The target is a STAS domain-containing protein from an Acidobacteriota bacterium, or possibly one domain of it: MGKSRRIMQKVRTPVLIQRLPARFNAGQVRAIMQELQPFLKADRPRVVFDLSQVEEMDAASVDMLLQCMSDASKRDGDVKLVSPSVRAMVILELTQLDRLFEIFESPEEASASFGGPFTASQTEDLLLGLPSASLGHLEAEQA

The starting design is an 80-residue minibinder: RRRRRMEERMKIAKEFFLVLEEEKRKNPEAFEKFIKAMEEELKGEEPSEETLEFRRKYNVSPLRYYIERYRRLLEEARAA

A model of the two together, with the target as the first chain:
Amino acid sequence: MGKSRRIMQKVRTPVLIQRLPARFNAGQVRAIMQELQPFLKADRPRVVFDLSQVEEMDAASVDMLLQCMSDASKRDGDVKLVSPSVRAMVILELTQLDRLFEIFESPEEASASFGGPFTASQTEDLLLGLPSASLGHLEAEQA
Amino acid sequence: RRRRRMEERMKIAKEFFLVLEEEKRKNPEAFEKFIKAMEEELKGEEPSEETLEFRRKYNVSPLRYYIERYRRLLEEARAA
């Protein structure tokens, strides 16, 4: 008699770690949101935005962050922020988004904060959380 | 309870960023000085001579002055 029904076949979506571009503005927002749609429509989406390279934000980029949080919250998920650059942190404080989003120093800390009792053995994979191509691309592509 | 507070904060953030965009458009010189003061503070750089003069004149850092200014503008927009 198998008891495997108690393991998490069901599934949580993996933690998505998305690095935002240096010019995070209206010109980039639509493409980023299109890429995020499948993840935001999952059950309990877990999204992390890496702001370490962000040097420009505007009203469209702030609206994108709010829309992602709204979409994730409707499905009992969350959106977390990592490593805001100085410029990004200024905007977060001005808009009071620093009171809405949890902000972490590293993607590993943000991913771990989603924790769950069953996912301990899966958590290491989720902490590396990007699709393999995206993570490998970032580490290998640009020197 | 957490969701209701989150929804309220999302509404406030949207309202504030509209206030921020309007202030940037109407008062671009003051907005840029505020951005520079924020960057100075967050980077931990030595204060500029302009910042030191501001502190002597107003007894408050430019960063704290402009944060309070924008908080007041947000509160006024919400009351309307």
């Amino acid at each position: 008699m198998g008891k495997s029904r108690r393991i998490m076949q069901k599934v949580r979506t993996p933690v998505l770690i998305q690095r935002l571009p240096a010019r995070f503005n209206a010109g980039q927002v639509r493409a980023i949101m299109q890429e995020l749609q499948p993840f935001l429509k999952a059950d309990r989406p877990r999204v992390v935005f890496d702001l370490s390279q962000v040097e420009e934000m505007d009203a469209a980029s702030v609206d994108m962050l709010l829309q992602c949080m709204s979409d994730a919250s409707k499905r009992d998920g969350d959106v977390k922020l990592v490593s805001p650059s100085v410029r990004a942190m200024v905007i977060l404080e001005l808009t009071q988004l620093d009171r809405l989003f949890e902000i972490f120093e590293s993607p590993e800390e943000a991913s771990a904060s989603f924790g769950g009792p069953f996912t301990a053995s899966q958590t290491e994979d989720l902490l590396l959380g990007l699709p393999s191509a995206s993570l490998g691309h970032l580490e290998a592509e640009q020197a | 309870r957490r969701r209701r507070r989150m929804e309220e904060r999302m509404k406030i953030a949207k309202e504030f960023f509209l206030v921020l965009e309007e202030e940037k458009r109407k008062n671009p010189e003051a907005f840029e000085k505020f951005i520079k003061a924020m960057e100075e503070e967050l980077k931990g750089e030595e204060p500029s001579e302009e910042t030191l003069e501001f502190r002597r004149k107003y007894n408050v850092s430019p960063l704290r002055y402009y944060i309070e200014r924008y908080r007041r503008l947000l509160e006024e927009a919400r009351a309307a």

The site is mostly helical and spans two stretches of the target, M57 to K74 and V86 to L100. The binder's first helix lays M6, M10, F16, F17 and L20 across a hydrophobic surface that includes target V62, L66, M69, L94 and L100. Its second helix covers target V86 to L94, where binder E39 forms a salt bridge with R87. All structures and outcomes here are computed, and none has been tested by experiment. Each step mutates the baseline, the best design so far, and is compared with it.

The first step, M38W in helix 2, leaves predicted binding about the same. Methionine lies against target V90 and E93, and tryptophan keeps both while reaching L94. The larger ring fits without evident benefit, so M38 stays.

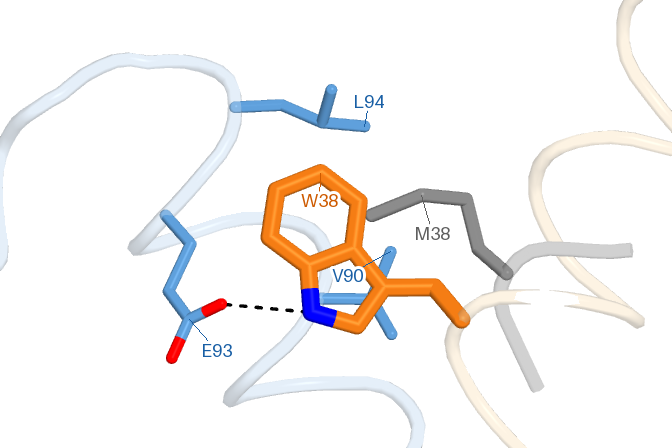
M38W beside target V90, E93 and L94, with the old side chain gray, the new one orange and the target's residues blue. Throughout, dashed lines are the polar contacts of just the one model drawn; some don't hold up in repeat predictions, and the text doesn't count them.

E39D/R71V is predicted to weaken binding. The variant cannot be placed reliably on the target. Aspartate keeps the charge of E39 but is one carbon shorter, and may reach target V86 and R87 less well. Binder R71, in helix 4, has no lasting target contact, though its replacement could also contribute.

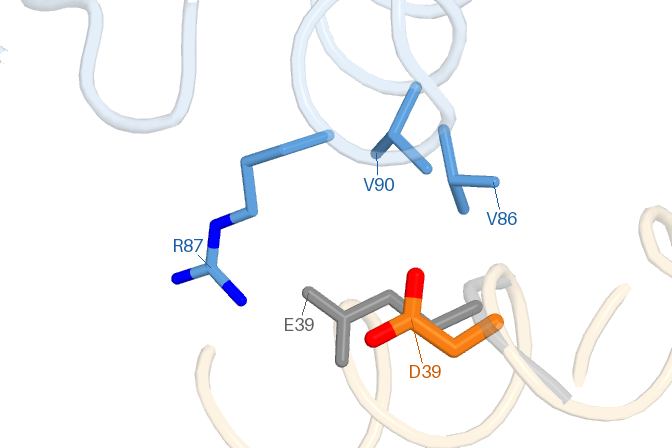
E39D overlaid on the baseline pose, with target V86, R87 and V90.

M6E/E39Y ranks far lower, again without a dependable binding mode. Glutamate puts a charge where binder M6 meets the nonpolar target residues M69 and L100, while tyrosine gives up the salt bridge to R87 for a rigid ring. Either could be responsible.

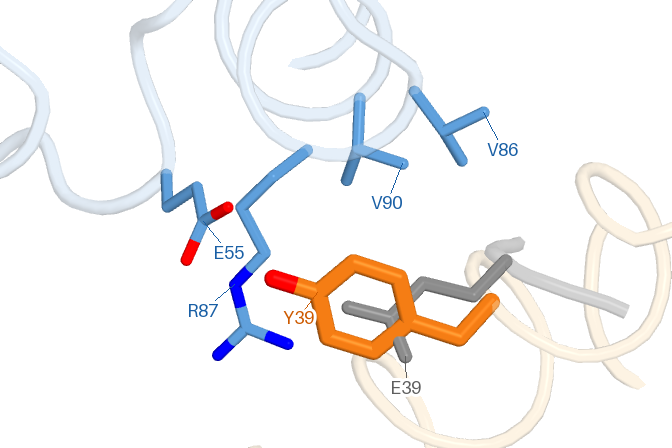
E39Y overlaid on the baseline pose, with target E55, V86, R87 and V90.

A13P/F16M/E39W is predicted to impair binding severely. In the baseline, A13 grazes target L66, T95 and L97, and F16 rests on L94 and T95; the variant's position is uncertain. Proline lacks the amide hydrogen a helix needs and may distort helix 1, but the lost phenyl ring and the bulk at 39 are suspects too.

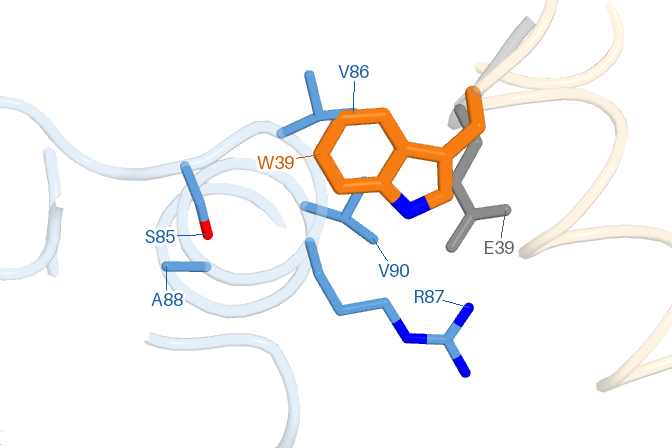
E39W overlaid on the baseline pose, with target S85, V86, R87, A88 and V90.

With R2D, the ranking hardly moves. Neither residue engages the target consistently, which probably explains why reversing this charge at the start of helix 1 matters so little. The starting design remains the baseline.

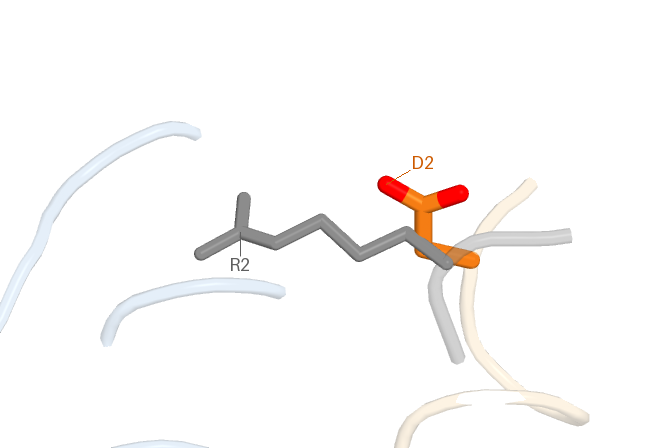
R2D, with the old binder overlaid on the new pose and no target residue close enough to draw.

E39M is predicted to strengthen binding greatly. Methionine keeps the contact with target V86, lies along R87 and reaches V90, while binder E32 takes over the salt bridge to R87. A flexible, nonpolar chain seems well suited to the two valines and the hydrocarbon stem of the arginine. Aspartate, tyrosine and tryptophan lack that combination, although none was tested alone. E39M enters the baseline.

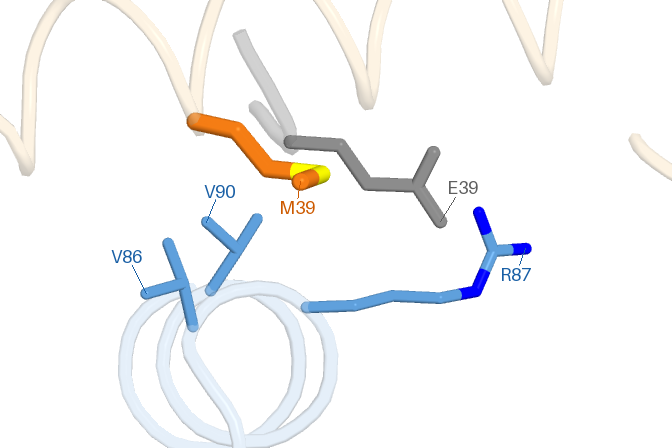
E39M with target V86, R87 and V90.

A13S/F16R, in helix 1, ranks higher. Serine retains alanine's contact with target L97 and adds hydrogen bonds to the backbone of T95 and Q96. Arginine replaces the ring's contact with L94 by a hydrogen bond to that residue's backbone, and leans against T95 and Q96. Backbone carbonyls near the end of a helix often lack partners, so donors plausibly suit this spot. The gain comes despite binder R9 approaching the like charge of target R99. Both mutations are kept, their separate contributions unknown.

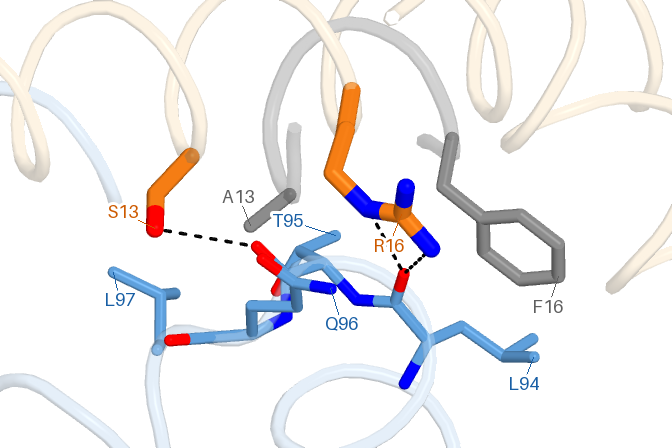
A13S/F16R with target L94, T95, Q96 and L97, the old binder overlaid on the new pose.

E41V/R71Y makes no appreciable difference to predicted binding. Neither position holds a target contact before or after. Binder R9 is no longer close to target R99, but this brings no evident advantage, and the pair is set aside.

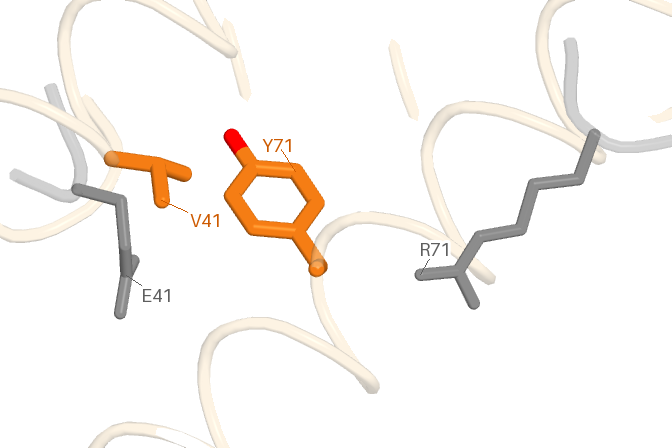
E41V/R71Y, with the old binder overlaid on the new pose and no target residue close enough to draw.

I35M/K36Q/K43R, all in helix 2, is predicted to improve binding substantially. M35 keeps isoleucine's contacts with target R87 and V90 and extends to I91. Q36 brushes R87 and R43 settles against V86, where neither baseline lysine holds a contact. Elsewhere, binder Y70 in helix 4 gains a hydrogen bond to the backbone of target L94, and the close approach of R9 to target R99 disappears. Fuller coverage of the target helix is a reasonable explanation, though no single mutation can be credited. All three join the baseline.

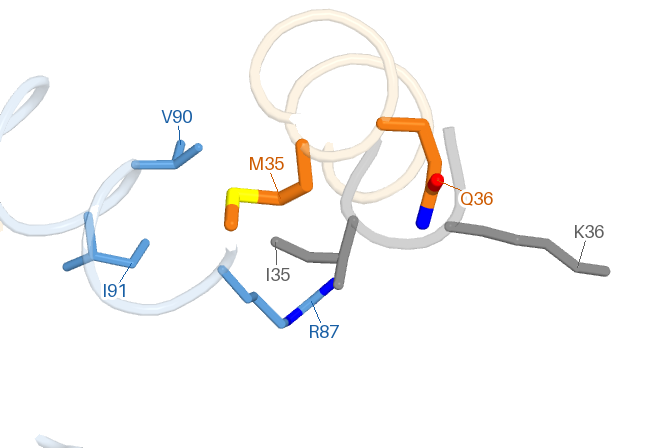
I35M and K36Q with target R87, V90 and I91.

R9Q/E21K/E32R ranks much lower, and the model finds no convincing complex. The step alters three interface residues: R9 touches target L100, E21 hydrogen-bonds to the backbone of A59, and E32 pairs with R87. Arginine at 32 could turn that last attraction into repulsion, but the effects cannot be separated.

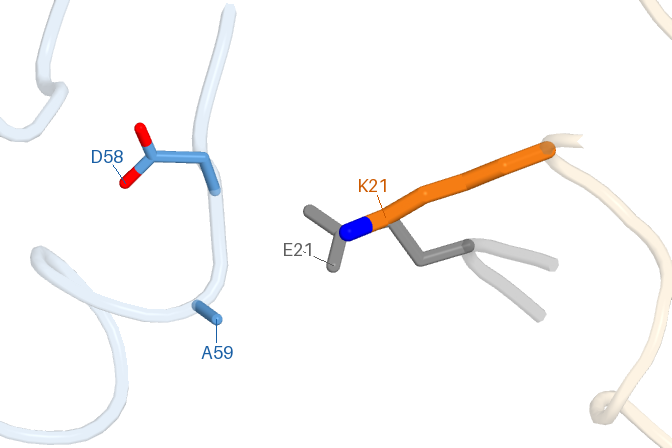
E21K overlaid on the baseline pose, with target D58 and A59.

F31N/E32K/L42F is predicted to weaken binding sharply. No well-defined placement emerges. Asparagine removes a ring that skims target R87 and I91, and lysine reverses the charge facing R87. Phenylalanine may also be too bulky where L42 fits among target V86, M89, V90 and E93.

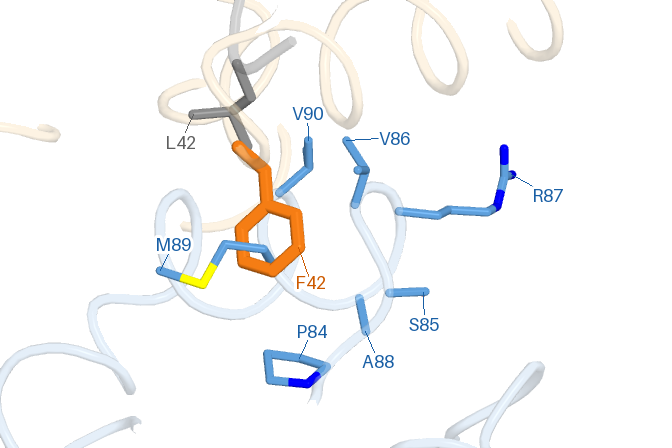
L42F overlaid on the baseline pose, with target P84, S85, V86, R87, A88, M89 and V90.

For K14L/E21N, the ranking falls steeply. In the baseline, K14 forms a salt bridge with target D63; leucine contacts L66 instead, and N21 loses the hydrogen bond to A59. Helix 2 contacts change as well: binder F34 moves from target L94 to V90, and M35 loses V90 and I91. The new nonpolar contacts, including binder L74 with target L94, apparently do not repay these losses.

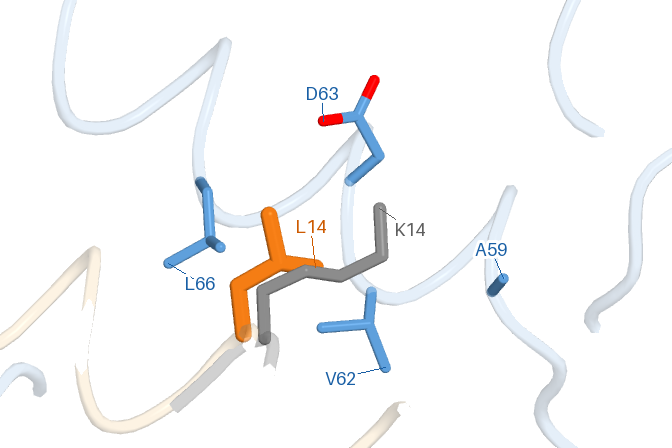
K14L with target A59, V62, D63 and L66.

E15V/K26A is predicted to impair binding markedly. Neither of these helix 1 positions has a persistent target contact in either design, so their own contacts do not explain the result. The effect may be indirect: binder M38 and Y70 no longer nestle against target L94, and binder K24 approaches the positive R87.

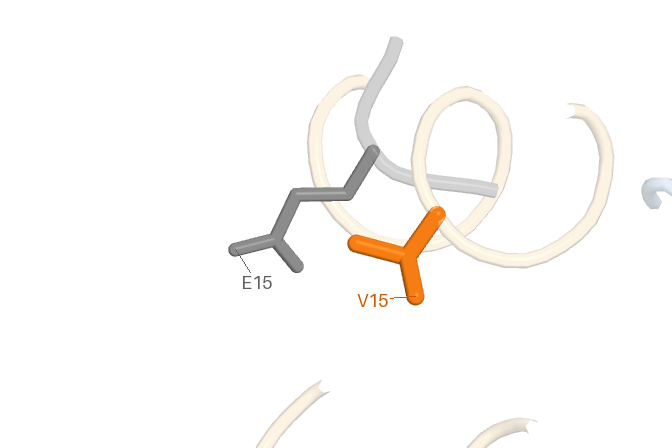
E15V, with the old binder overlaid on the new pose and no target residue close enough to draw.

M6R/L18H ranks far below the baseline and leaves the binding geometry unresolved. M6 now lies against target M69 and S73, while L18 only skirts A59. As with the earlier glutamate, a charge may be poorly tolerated at position 6, although both trials carry a second mutation.

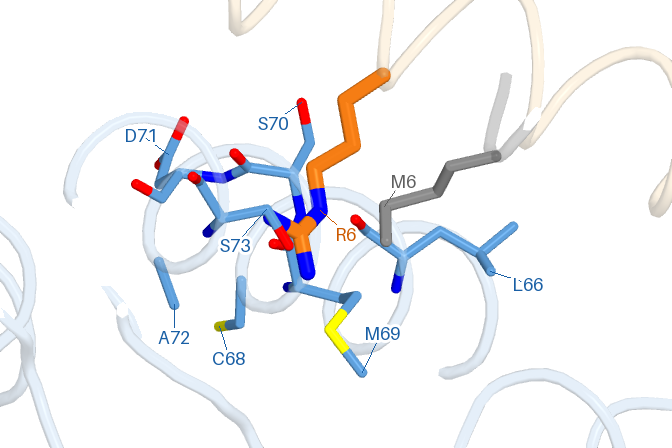
M6R overlaid on the baseline pose, with target L66, C68, M69, S70, D71, A72 and S73.

R9K is predicted to weaken binding drastically. Arginine rests against target L100, whereas the lysine variant has no trustworthy pose. Lysine preserves the charge and much of the aliphatic chain, so the baseline contact does not account for so large a loss.

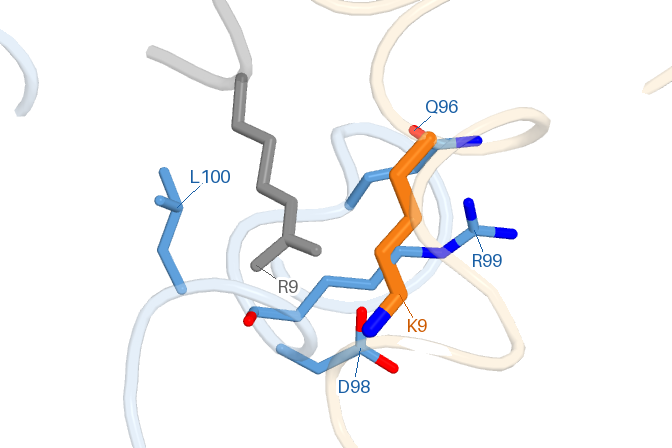
R9K overlaid on the baseline pose, with target Q96, D98, R99 and L100.

R9I/I12S ranks about level with the baseline. I9 makes only glancing contact with target Q96 and L100, and position 12 remains marginally in touch with Q96. Binder M6 picks up target L100 and K14 gains packing against D63, perhaps in compensation. Neither arginine nor a positive charge is thus essential at position 9, at least alongside S12. The pair is not adopted.

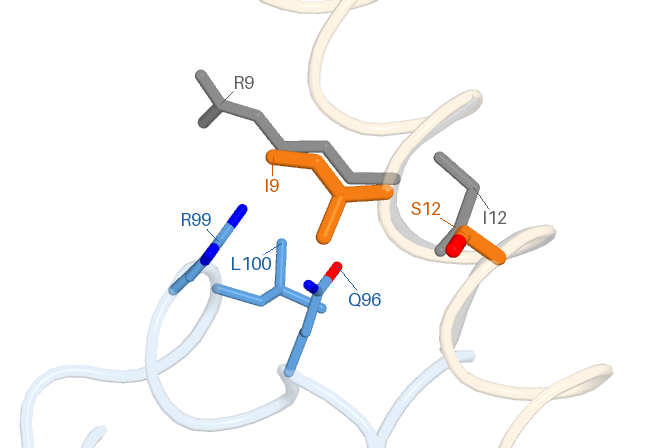
R9I/I12S with target Q96, R99 and L100.

The best design carries A13S/F16R/I35M/K36Q/E39M/K43R, ranks far higher than the start and has a confidently predicted interface: RRRRRMEERMKISKERFLVLEEEKRKNPEAFEKFMQAMMEELRGEEPSEETLEFRRKYNVSPLRYYIERYRRLLEEARAA

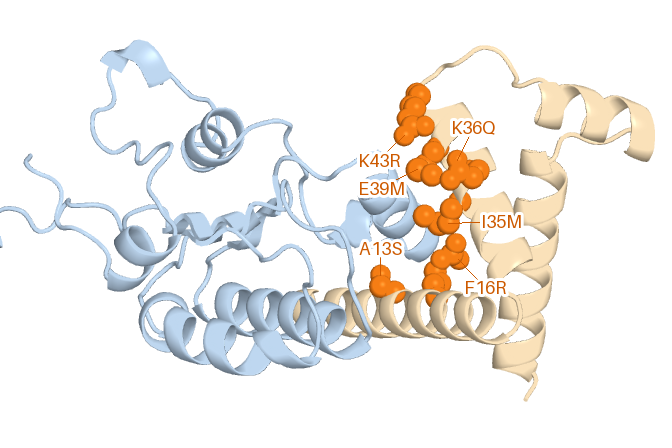
The whole final complex, with the target pale blue, the binder pale orange and the side chains that differ from the start as orange spheres.

The predictions favor a binder that covers two hydrophobic patches. In helix 1, M6, M10 and F17 cover the surface around target V62, L66, M69 and L100. In helix 2, M35, M38, M39 and L42 line the target helix from V86 to L94, with R43 beside V86 and binder L20 and F34 also meeting L94. Flexible, nonpolar side chains appear to suit this face, and methionine at 39 is the only gain traced to a single mutation.

Around these patches, the favored design places hydrogen-bond donors at 13, 16 and 70 toward the target backbone from L94 to Q96. It also sets a positive residue at 14 against target D63, a glutamate at 21 against the backbone of A59, and a negative residue at 32 against R87.

The predictions disfavor lysine at 9. With less certainty, because the mutations came in groups, they argue against charge at 6, proline at 13, positive residues at 32, aspartate at 39, aromatic rings at 39 or 42, and giving up the polar contacts at 14 and 21. Even positions that do not touch the target, such as 15 and 26, cannot be assumed free to change.